The target is an ArsR/SmtB family transcription factor from Lactobacillales.

Target sequence: MDAITVDVKLYPTEEAIDRGIALFHVLNNKIRLKILLLLTIRKRTVKELENEIAESQSAVSHQLAILKEMKFVCSKKIGRNQLYSIYDKHIESIIDLAIAHGKENCEK

Starting antibody Fv, numbered sequentially along each chain: VH: QVQLQQSGPELVKPGASVKISCKASGYTSTRLYVSWVKQRPGEGPEWIGRIDPEDGDTSSTGKFKDKATLTADKSSNTAYIHLSSLTSEDSAVYFCARPAELIDGFYWGQGTTLTVSS VL: DIQMTQSPASLSASVGEAVTITCRLSENARYAIAWYQQKQGKSPQLLVYRRNWLEEGVPSRFSGSGSGTQFSLKINSLQPEDFGTYYCQHESDPGYTFGGGTKLEIK

Every structure and every statement about binding here comes from prediction, not measurement.

## Step 1: Heavy 31 and light 93

With heavy Arg31Leu and light Asp93Gln, the binder is predicted to hold the target less firmly. Heavy Arg31, in CDR-H1, forms a salt bridge with target Glu50 and hydrogen bonds to Asn51 and the Glu55 backbone. Light Asp93, in CDR-L3, only grazes target Arg42. The variant has no reliable pose, but leucine's lack of charge and side-chain donors is a plausible cause. The starting design stays.

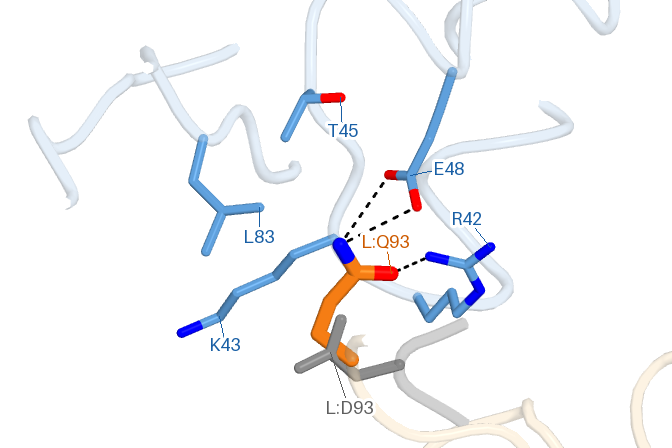
Light Asp93Gln near target Arg42 and Glu48, with the old side chain gray, the new one orange and target residues blue. Dashes in these pictures mark polar contacts in a single prediction; the text follows the consensus of the predictions, so the two can differ.

## Step 2: Heavy 31 and 57

Introducing heavy Arg31Leu/Asp57Gln is expected to lower binding. Heavy Asp57, in CDR-H2, rests against target Lys47, so the pair removes charges that complement the target at two sites. Again the binder cannot be placed with confidence. Arg31Leu is common to both losses, which casts suspicion on it without isolating it.

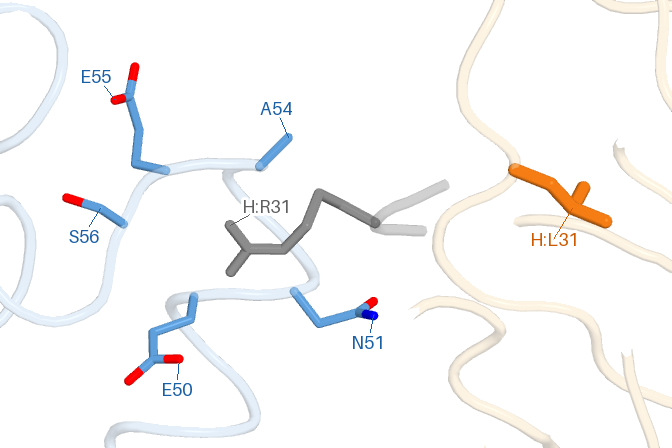
Heavy Arg31Leu laid onto the earlier pose, beside target Glu50, Asn51 and Glu55.

## Step 3: Heavy 31 and light 49

Heavy Arg31Asn with light Tyr49Asp makes the binder bind worse in the model. Asparagine can donate hydrogen bonds, but it is short and neutral, a poor stand-in for arginine opposite target Glu50. Light Tyr49, a framework residue, hydrogen bonds to target Lys103. No dependable pose shows which change matters, and neither is kept.

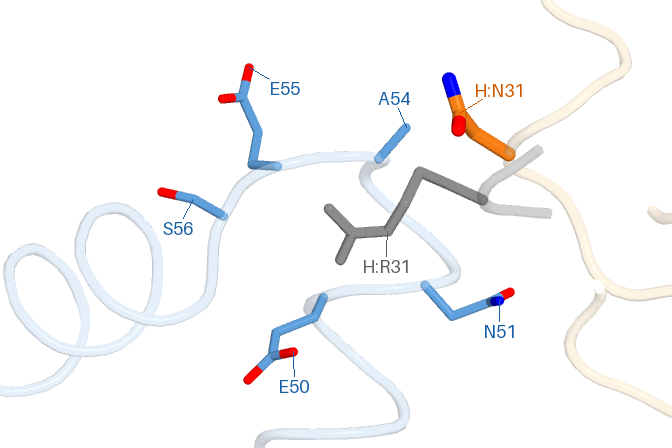
Heavy Arg31Asn laid onto the earlier pose, beside target Glu50, Asn51 and Glu55.

## Step 4: Heavy 52 and light 94

Upon heavy Asp52Tyr and light Pro94Asn, the complex is predicted to form about as readily. Heavy 52, in CDR-H2, trades a salt bridge with target Lys47 for packing and a hydrogen bond on Asn51. Heavy Tyr33 gains a hydrogen bond to Asn51, while the backbones of heavy 31 and 33 lose theirs. Light 94 gives up faint contact with target Arg42 and Glu48. Gains and losses seem to cancel, and the starting design stays.

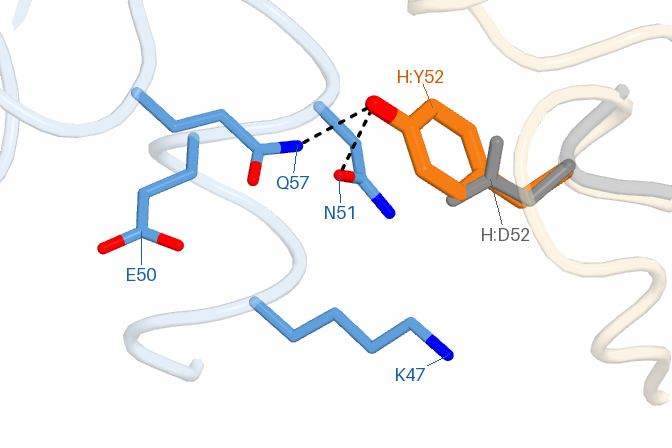
Heavy Asp52Tyr with target Lys47 and Asn51.

## Step 5: Heavy 52, light 29 and 51

With heavy Asp52Tyr and light Ala29Ile/Arg51Ile, the modelled binder holds the target less firmly. Neither light residue has steady target contact beforehand, and the new pose is uncertain, so contacts do not explain the loss. Since Tyr52 was tolerated in step 4, the branched isoleucines may disturb CDR-L1 and CDR-L2. The variant is dropped.

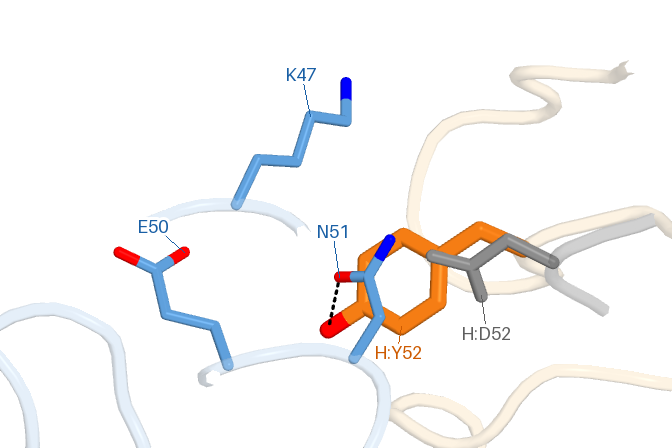
Heavy Asp52Tyr among target Lys47, Glu50 and Asn51.

## Step 6: Heavy 32 and 33, light 31

Introducing heavy Leu32Asp/Tyr33Leu and light Tyr31Lys lowers predicted binding. Heavy Leu32 packs on target Glu52, where aspartate could be repelled, and heavy Tyr33 lies against Asn51. Light Tyr31, in CDR-L1, packs on target Thr40, Glu92 and Asp96 and hydrogen bonds to the last. With three contact residues changed and no trustworthy pose, blame cannot be assigned. None is kept.

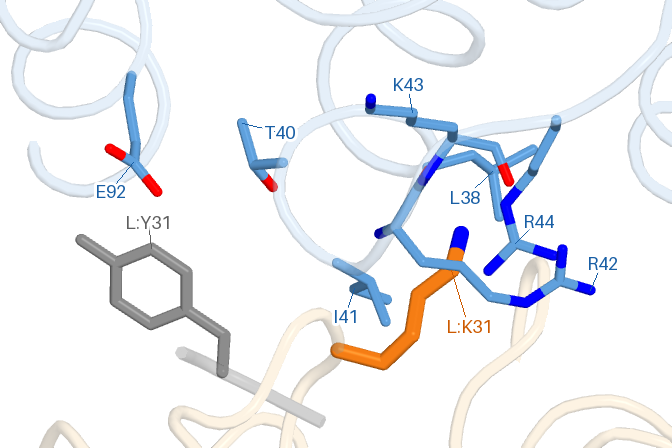
Light Tyr31Lys laid onto the earlier pose, near target Thr40, Ile41 and Glu92.

## Step 7: Heavy 32 and 52

Heavy Leu32Gln/Asp52Phe is predicted to make the binder bind better. Gln32 has no steady target contact, and Phe52 leaves the Lys47 salt bridge to pack on target Asn51. Heavy 31 and 33 lose their backbone hydrogen bonds to Asn51, but heavy Tyr33 gains another hydrogen bond to it. Heavy Arg50 adds a salt bridge with target Glu52, and light Glu91 packs on Ile41. The benefit may lie in this resettling. The pair becomes the best design so far.

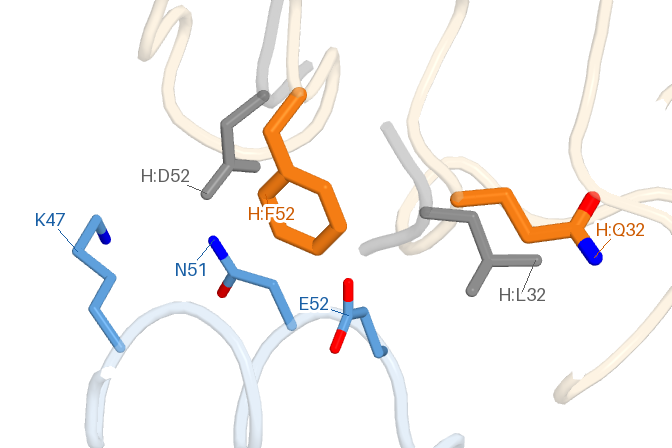
Heavy Leu32Gln/Asp52Phe with target Lys47, Asn51 and Glu52.

## Step 8: Heavy 33 and light 93

Upon heavy Tyr33Trp and light Asp93Arg, the modelled complex forms far less readily. Heavy Tyr33 hydrogen bonds to target Asn51 and packs on Asn51 and Glu52, a site that tryptophan may overfill. Light Arg93 would bring positive charge near target Arg42. Both explanations are inferences, since no convincing pose emerges. The step 7 design stays.

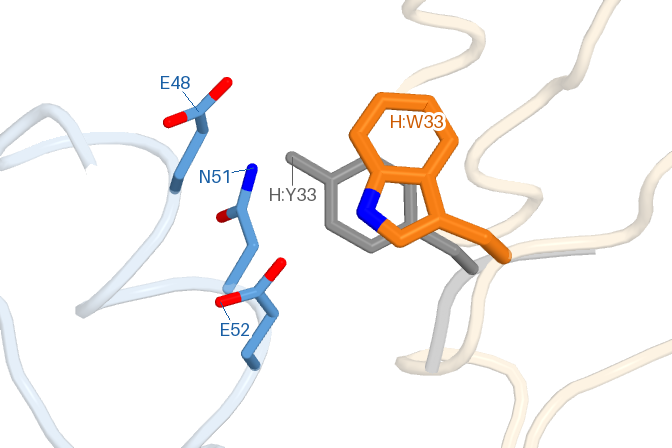
Heavy Tyr33Trp with target Glu48, Asn51 and Glu52.

## Step 9: Light 31 and 91

With light Tyr31Lys/Glu91Asp, the binder is expected to hold the target much less firmly. Light Tyr31 now packs on target Thr40 and Asp96. Light Glu91, in CDR-L3, packs on target Ile41 and Arg42 and forms salt bridges with Arg42 and Arg44. The variant cannot be placed reliably. Losing a ring while shortening the acid may cost too much packing in this background, and the pair is dropped.

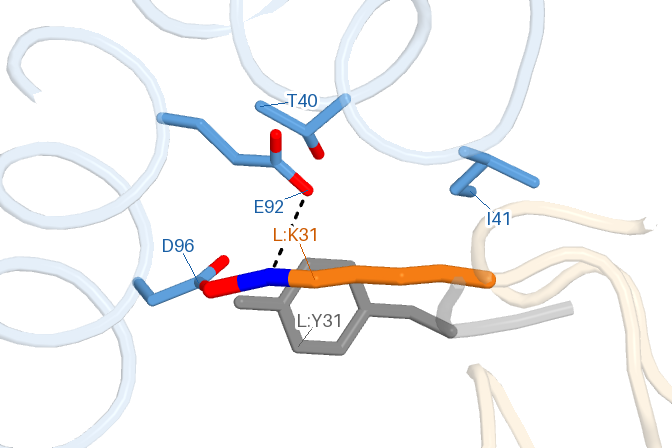
Light Tyr31Lys among target Thr40, Ile41, Glu92 and Asp96.

## Step 10: Light 91 and 93

Introducing light Glu91Asp/Asp93Pro sharply lowers predicted binding. Asp91 keeps both salt bridges but no longer packs on target Ile41. Pro93 packs on target Arg42, and light Arg30 gains a hydrogen bond to the Thr40 backbone. Across the interface, however, heavy Arg50 loses its salt bridges with target Glu48 and Glu52, and heavy Tyr33 slips off Glu52. These distant losses may outweigh the local gains. The step 7 design stays.

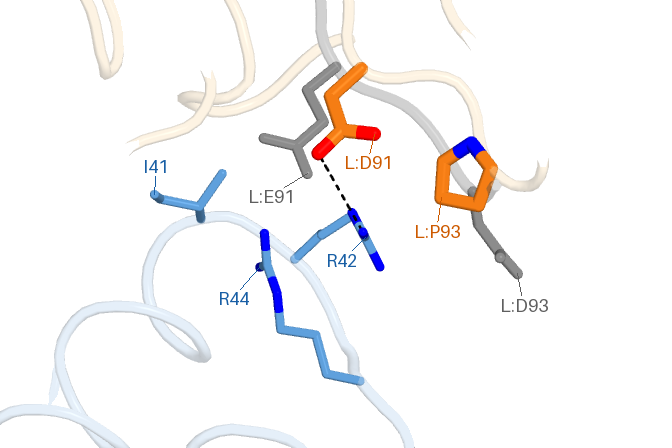
Light Glu91Asp/Asp93Pro with target Ile41, Arg42 and Arg44.

## Step 11: Heavy 50 and 102, light 92

Heavy Arg50Tyr/Leu102Tyr with light Ser92Asp makes the binder bind far worse in the prediction. Heavy Arg50, in CDR-H2, pairs with target Glu48 and Glu52, which tyrosine cannot do by charge. Heavy Leu102, in CDR-H3, packs on target Lys34, while light Ser92 just brushes Arg42. The lost salt bridges are a reasonable suspect, though no firm pose confirms it. All three are discarded.

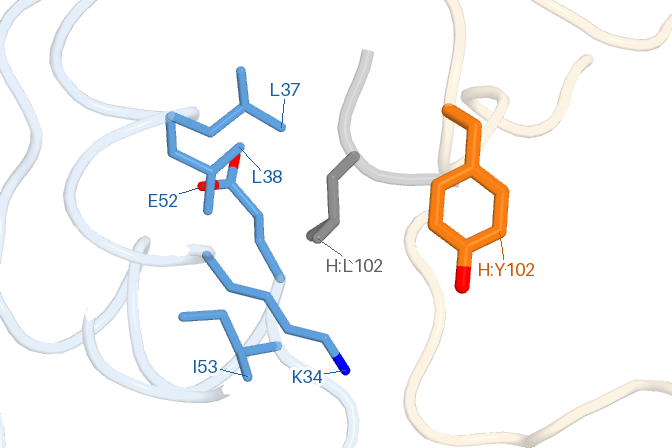
Heavy Leu102Tyr laid onto the earlier pose, near target Lys34, Leu37 and Leu38.

## Step 12: Light 31 and 93

Upon light Tyr31Lys/Asp93Pro, the complex is computed to form far less readily. The ring that packs on target Thr40 and Asp96 is removed, along with an acid at the edge of Arg42, and no reliable pose shows what replaces them. Every pairing of light Lys31, Asp91 and Pro93 has now fared badly on the step 7 design, which stays.

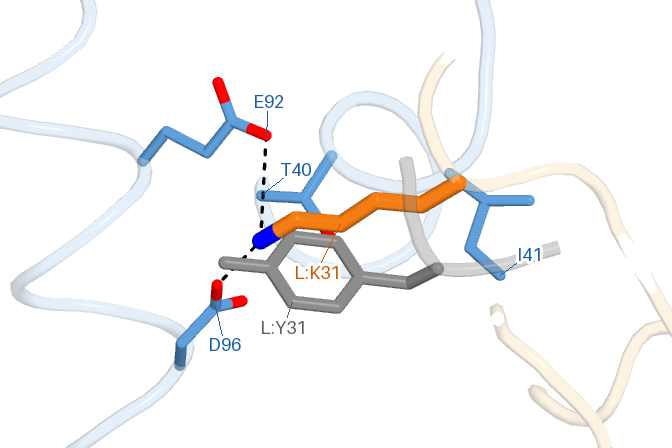
Light Tyr31Lys with target Thr40, Ile41, Glu92 and Asp96.

## Step 13: Heavy 31 and light 31

With heavy Arg31Lys and light Tyr31Phe, the binder is predicted to hold the target more firmly. Heavy 31 stays positive but exchanges a hydrogen bond to the target Glu50 backbone for a slight touch on Asn51. Light Phe31 packs on target Thr40 and Asp96 as tyrosine did. The visible gain is in CDR-H3, where heavy Glu101 now packs and forms a salt bridge with target Lys34 and hydrogen bonds to the Ala54 backbone. The effect thus seems indirect. This becomes the best design so far.

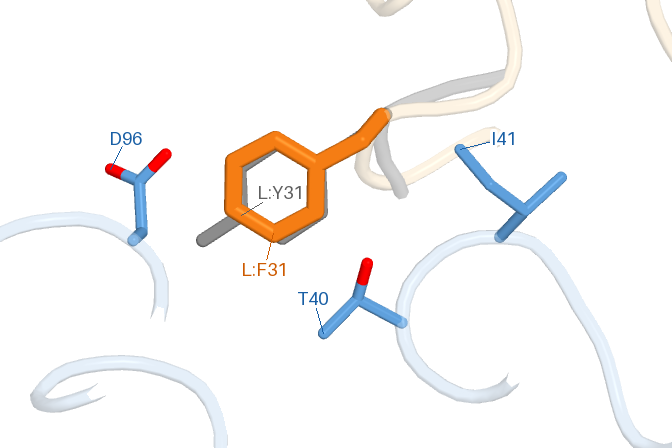
Light Tyr31Phe with target Thr40, Ile41 and Asp96.

## Step 14: Light 31, 91 and 93

Introducing light Phe31Lys/Glu91Asp/Asp93Pro raises predicted binding. Lys31 replaces ring packing with salt bridges to target Glu92 and Asp96, and its backbone hydrogen bonds to that of Ile41. Asp91 keeps the salt bridge with target Arg42 but loses Arg44 and Ile41, while Pro93 packs on Arg42. Light Ala32 also leaves Ile41, and light Arg51 loses a salt bridge with Asp96.

The trio becomes the best design so far, although each pair lost earlier. The three may depend on one another, or on heavy Lys31, which those variants lacked.

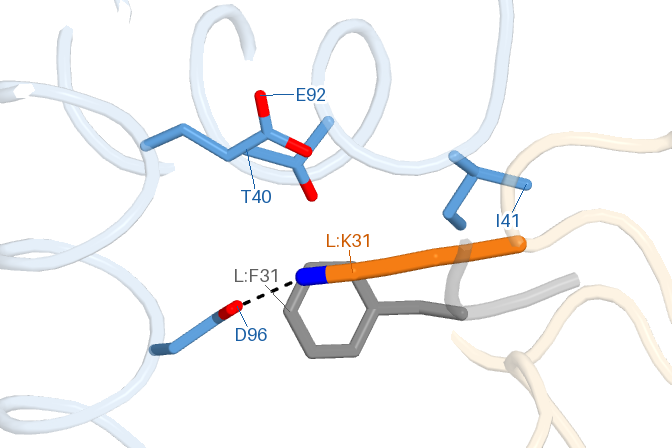
Light Phe31Lys with target Thr40, Ile41, Glu92 and Asp96.

## Step 15: Light 29 and 31

Light Ala29Pro/Lys31Ser is expected to make the binder bind far worse. Serine has neither the length nor the charge to bridge target Glu92 and Asp96. Light Ala29 only skims target Ile41, but proline could reshape CDR-L1 and displace its backbone hydrogen bond. The pose is too uncertain to tell these apart, and the step 14 design stays.

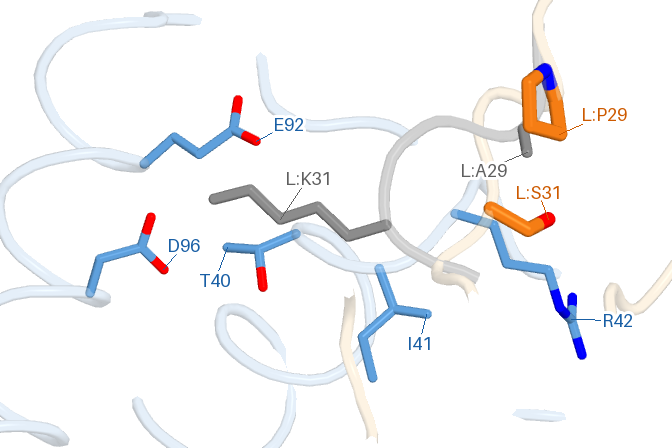
Light Ala29Pro/Lys31Ser laid onto the earlier pose, near target Ile41, Glu92 and Asp96.

## Step 16: Heavy 31 and 52

Upon heavy Lys31Arg/Phe52Tyr, the predicted complex forms much less readily. In the best design so far, heavy Lys31 hydrogen bonds to the backbone of target Glu50, Ile53 and Glu55, where a helix gives way to a loop. Arginine only brushes this region, perhaps because its flat tip fits less well than a compact amine. Tyr52 still packs on target Asn51 and hydrogen bonds to its backbone, but heavy Arg50 loses its salt bridge with Glu48. Neither substitution is kept.

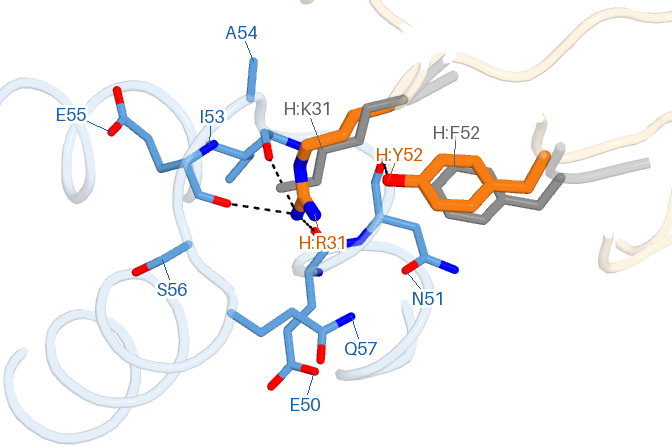
Heavy Lys31Arg/Phe52Tyr with target Glu50, Asn51, Ile53 and Glu55.

## Step 17: Heavy 33 and light 50

With heavy Tyr33Phe and light Arg50Val, the modelled binder holds the target far less firmly. Light Arg50, in CDR-L2, packs on target Leu37 and Ile41, hydrogen bonds to Thr40 and pairs with Asp96; valine retains only Ile41. Heavy Phe33, lacking the hydroxyl, packs on target Lys47, Glu48 and Asn51 and bonds to Asn51 through its backbone. Heavy Gln32 gains contact with Asn51, heavy Phe52 shifts to Lys47, and heavy Lys31 and Glu101 each lose a contact. The new packing apparently cannot replace the polar bonds, and the variant is dropped.

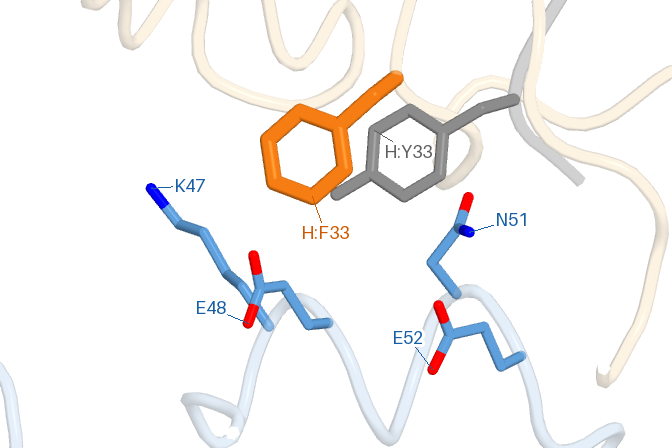
Heavy Tyr33Phe with target Lys47, Glu48, Asn51 and Glu52.

## Step 18: Heavy 50 and light 54

Introducing heavy Arg50Ile and light Leu54Phe greatly lowers predicted binding. Isoleucine would relieve the like-charge approach to target Arg42 but forfeit the salt bridge with Glu48. Light Leu54, in CDR-L2, hardly reaches target Lys103. No credible pose results. As in step 11, the loss suggests that heavy Arg50 is worth its awkward neighbour, and the step 14 design stays.

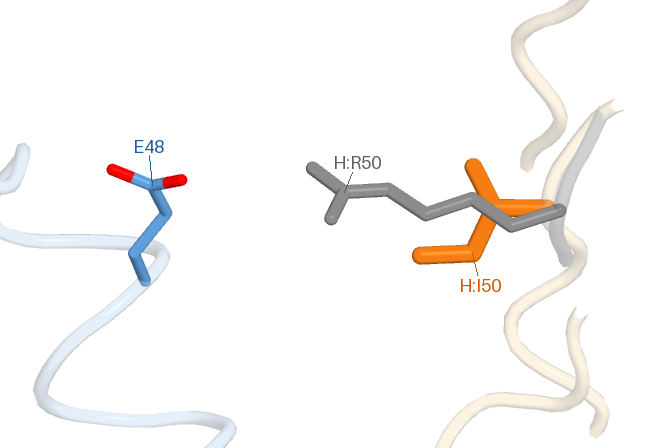
Heavy Arg50Ile laid onto the earlier pose, beside target Glu48.

## The design and its target

The best design overall comes from step 14 and carries heavy Arg31Lys/Leu32Gln/Asp52Phe and light Tyr31Lys/Glu91Asp/Asp93Pro. It is predicted to bind far better than the start, with a moderately confident interface.

Final sequence: VH: QVQLQQSGPELVKPGASVKISCKASGYTSTKQYVSWVKQRPGEGPEWIGRIFPEDGDTSSTGKFKDKATLTADKSSNTAYIHLSSLTSEDSAVYFCARPAELIDGFYWGQGTTLTVSS VL: DIQMTQSPASLSASVGEAVTITCRLSENARKAIAWYQQKQGKSPQLLVYRRNWLEEGVPSRFSGSGSGTQFSLKINSLQPEDFGTYYCQHDSPPGYTFGGGTKLEIK

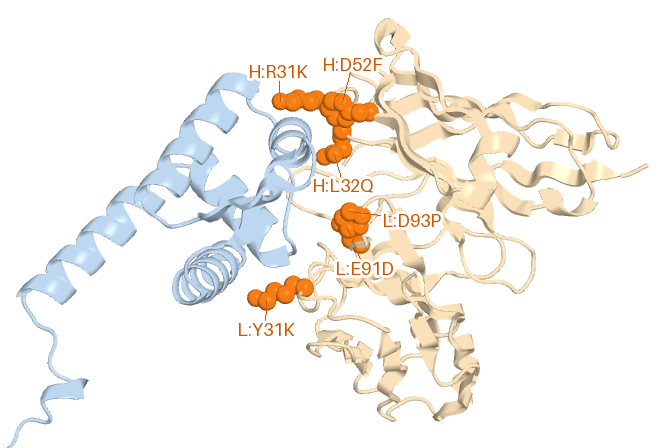
The whole final complex, with the target pale blue, the binder pale orange and side chains that differ from the start as orange spheres.

The predictions favor long, positive side chains facing the target's acids: heavy Arg50 at Glu48, and light Arg30, Lys31 and Arg50 at Glu92 and Asp96. They favor lysine at heavy 31 for the target backbone from Glu50 to Glu55, and aromatic rings, heavy Tyr33 and Phe52, against Asn51.

Binder acids meet the target's basic residues, with heavy Asp55 at Lys47, heavy Glu101 at Lys34 and light Asp91 at Arg42, where light Pro93 also packs. Heavy Leu102 and light Trp53 cover the hydrophobic surface around target Leu37.

The predictions disfavor variants with a neutral residue at heavy 31 or at position 50 of either chain, a replacement for heavy Tyr33, or only two of light Lys31, Asp91 and Pro93. Because substitutions always came in groups, these preferences are best applied as combinations.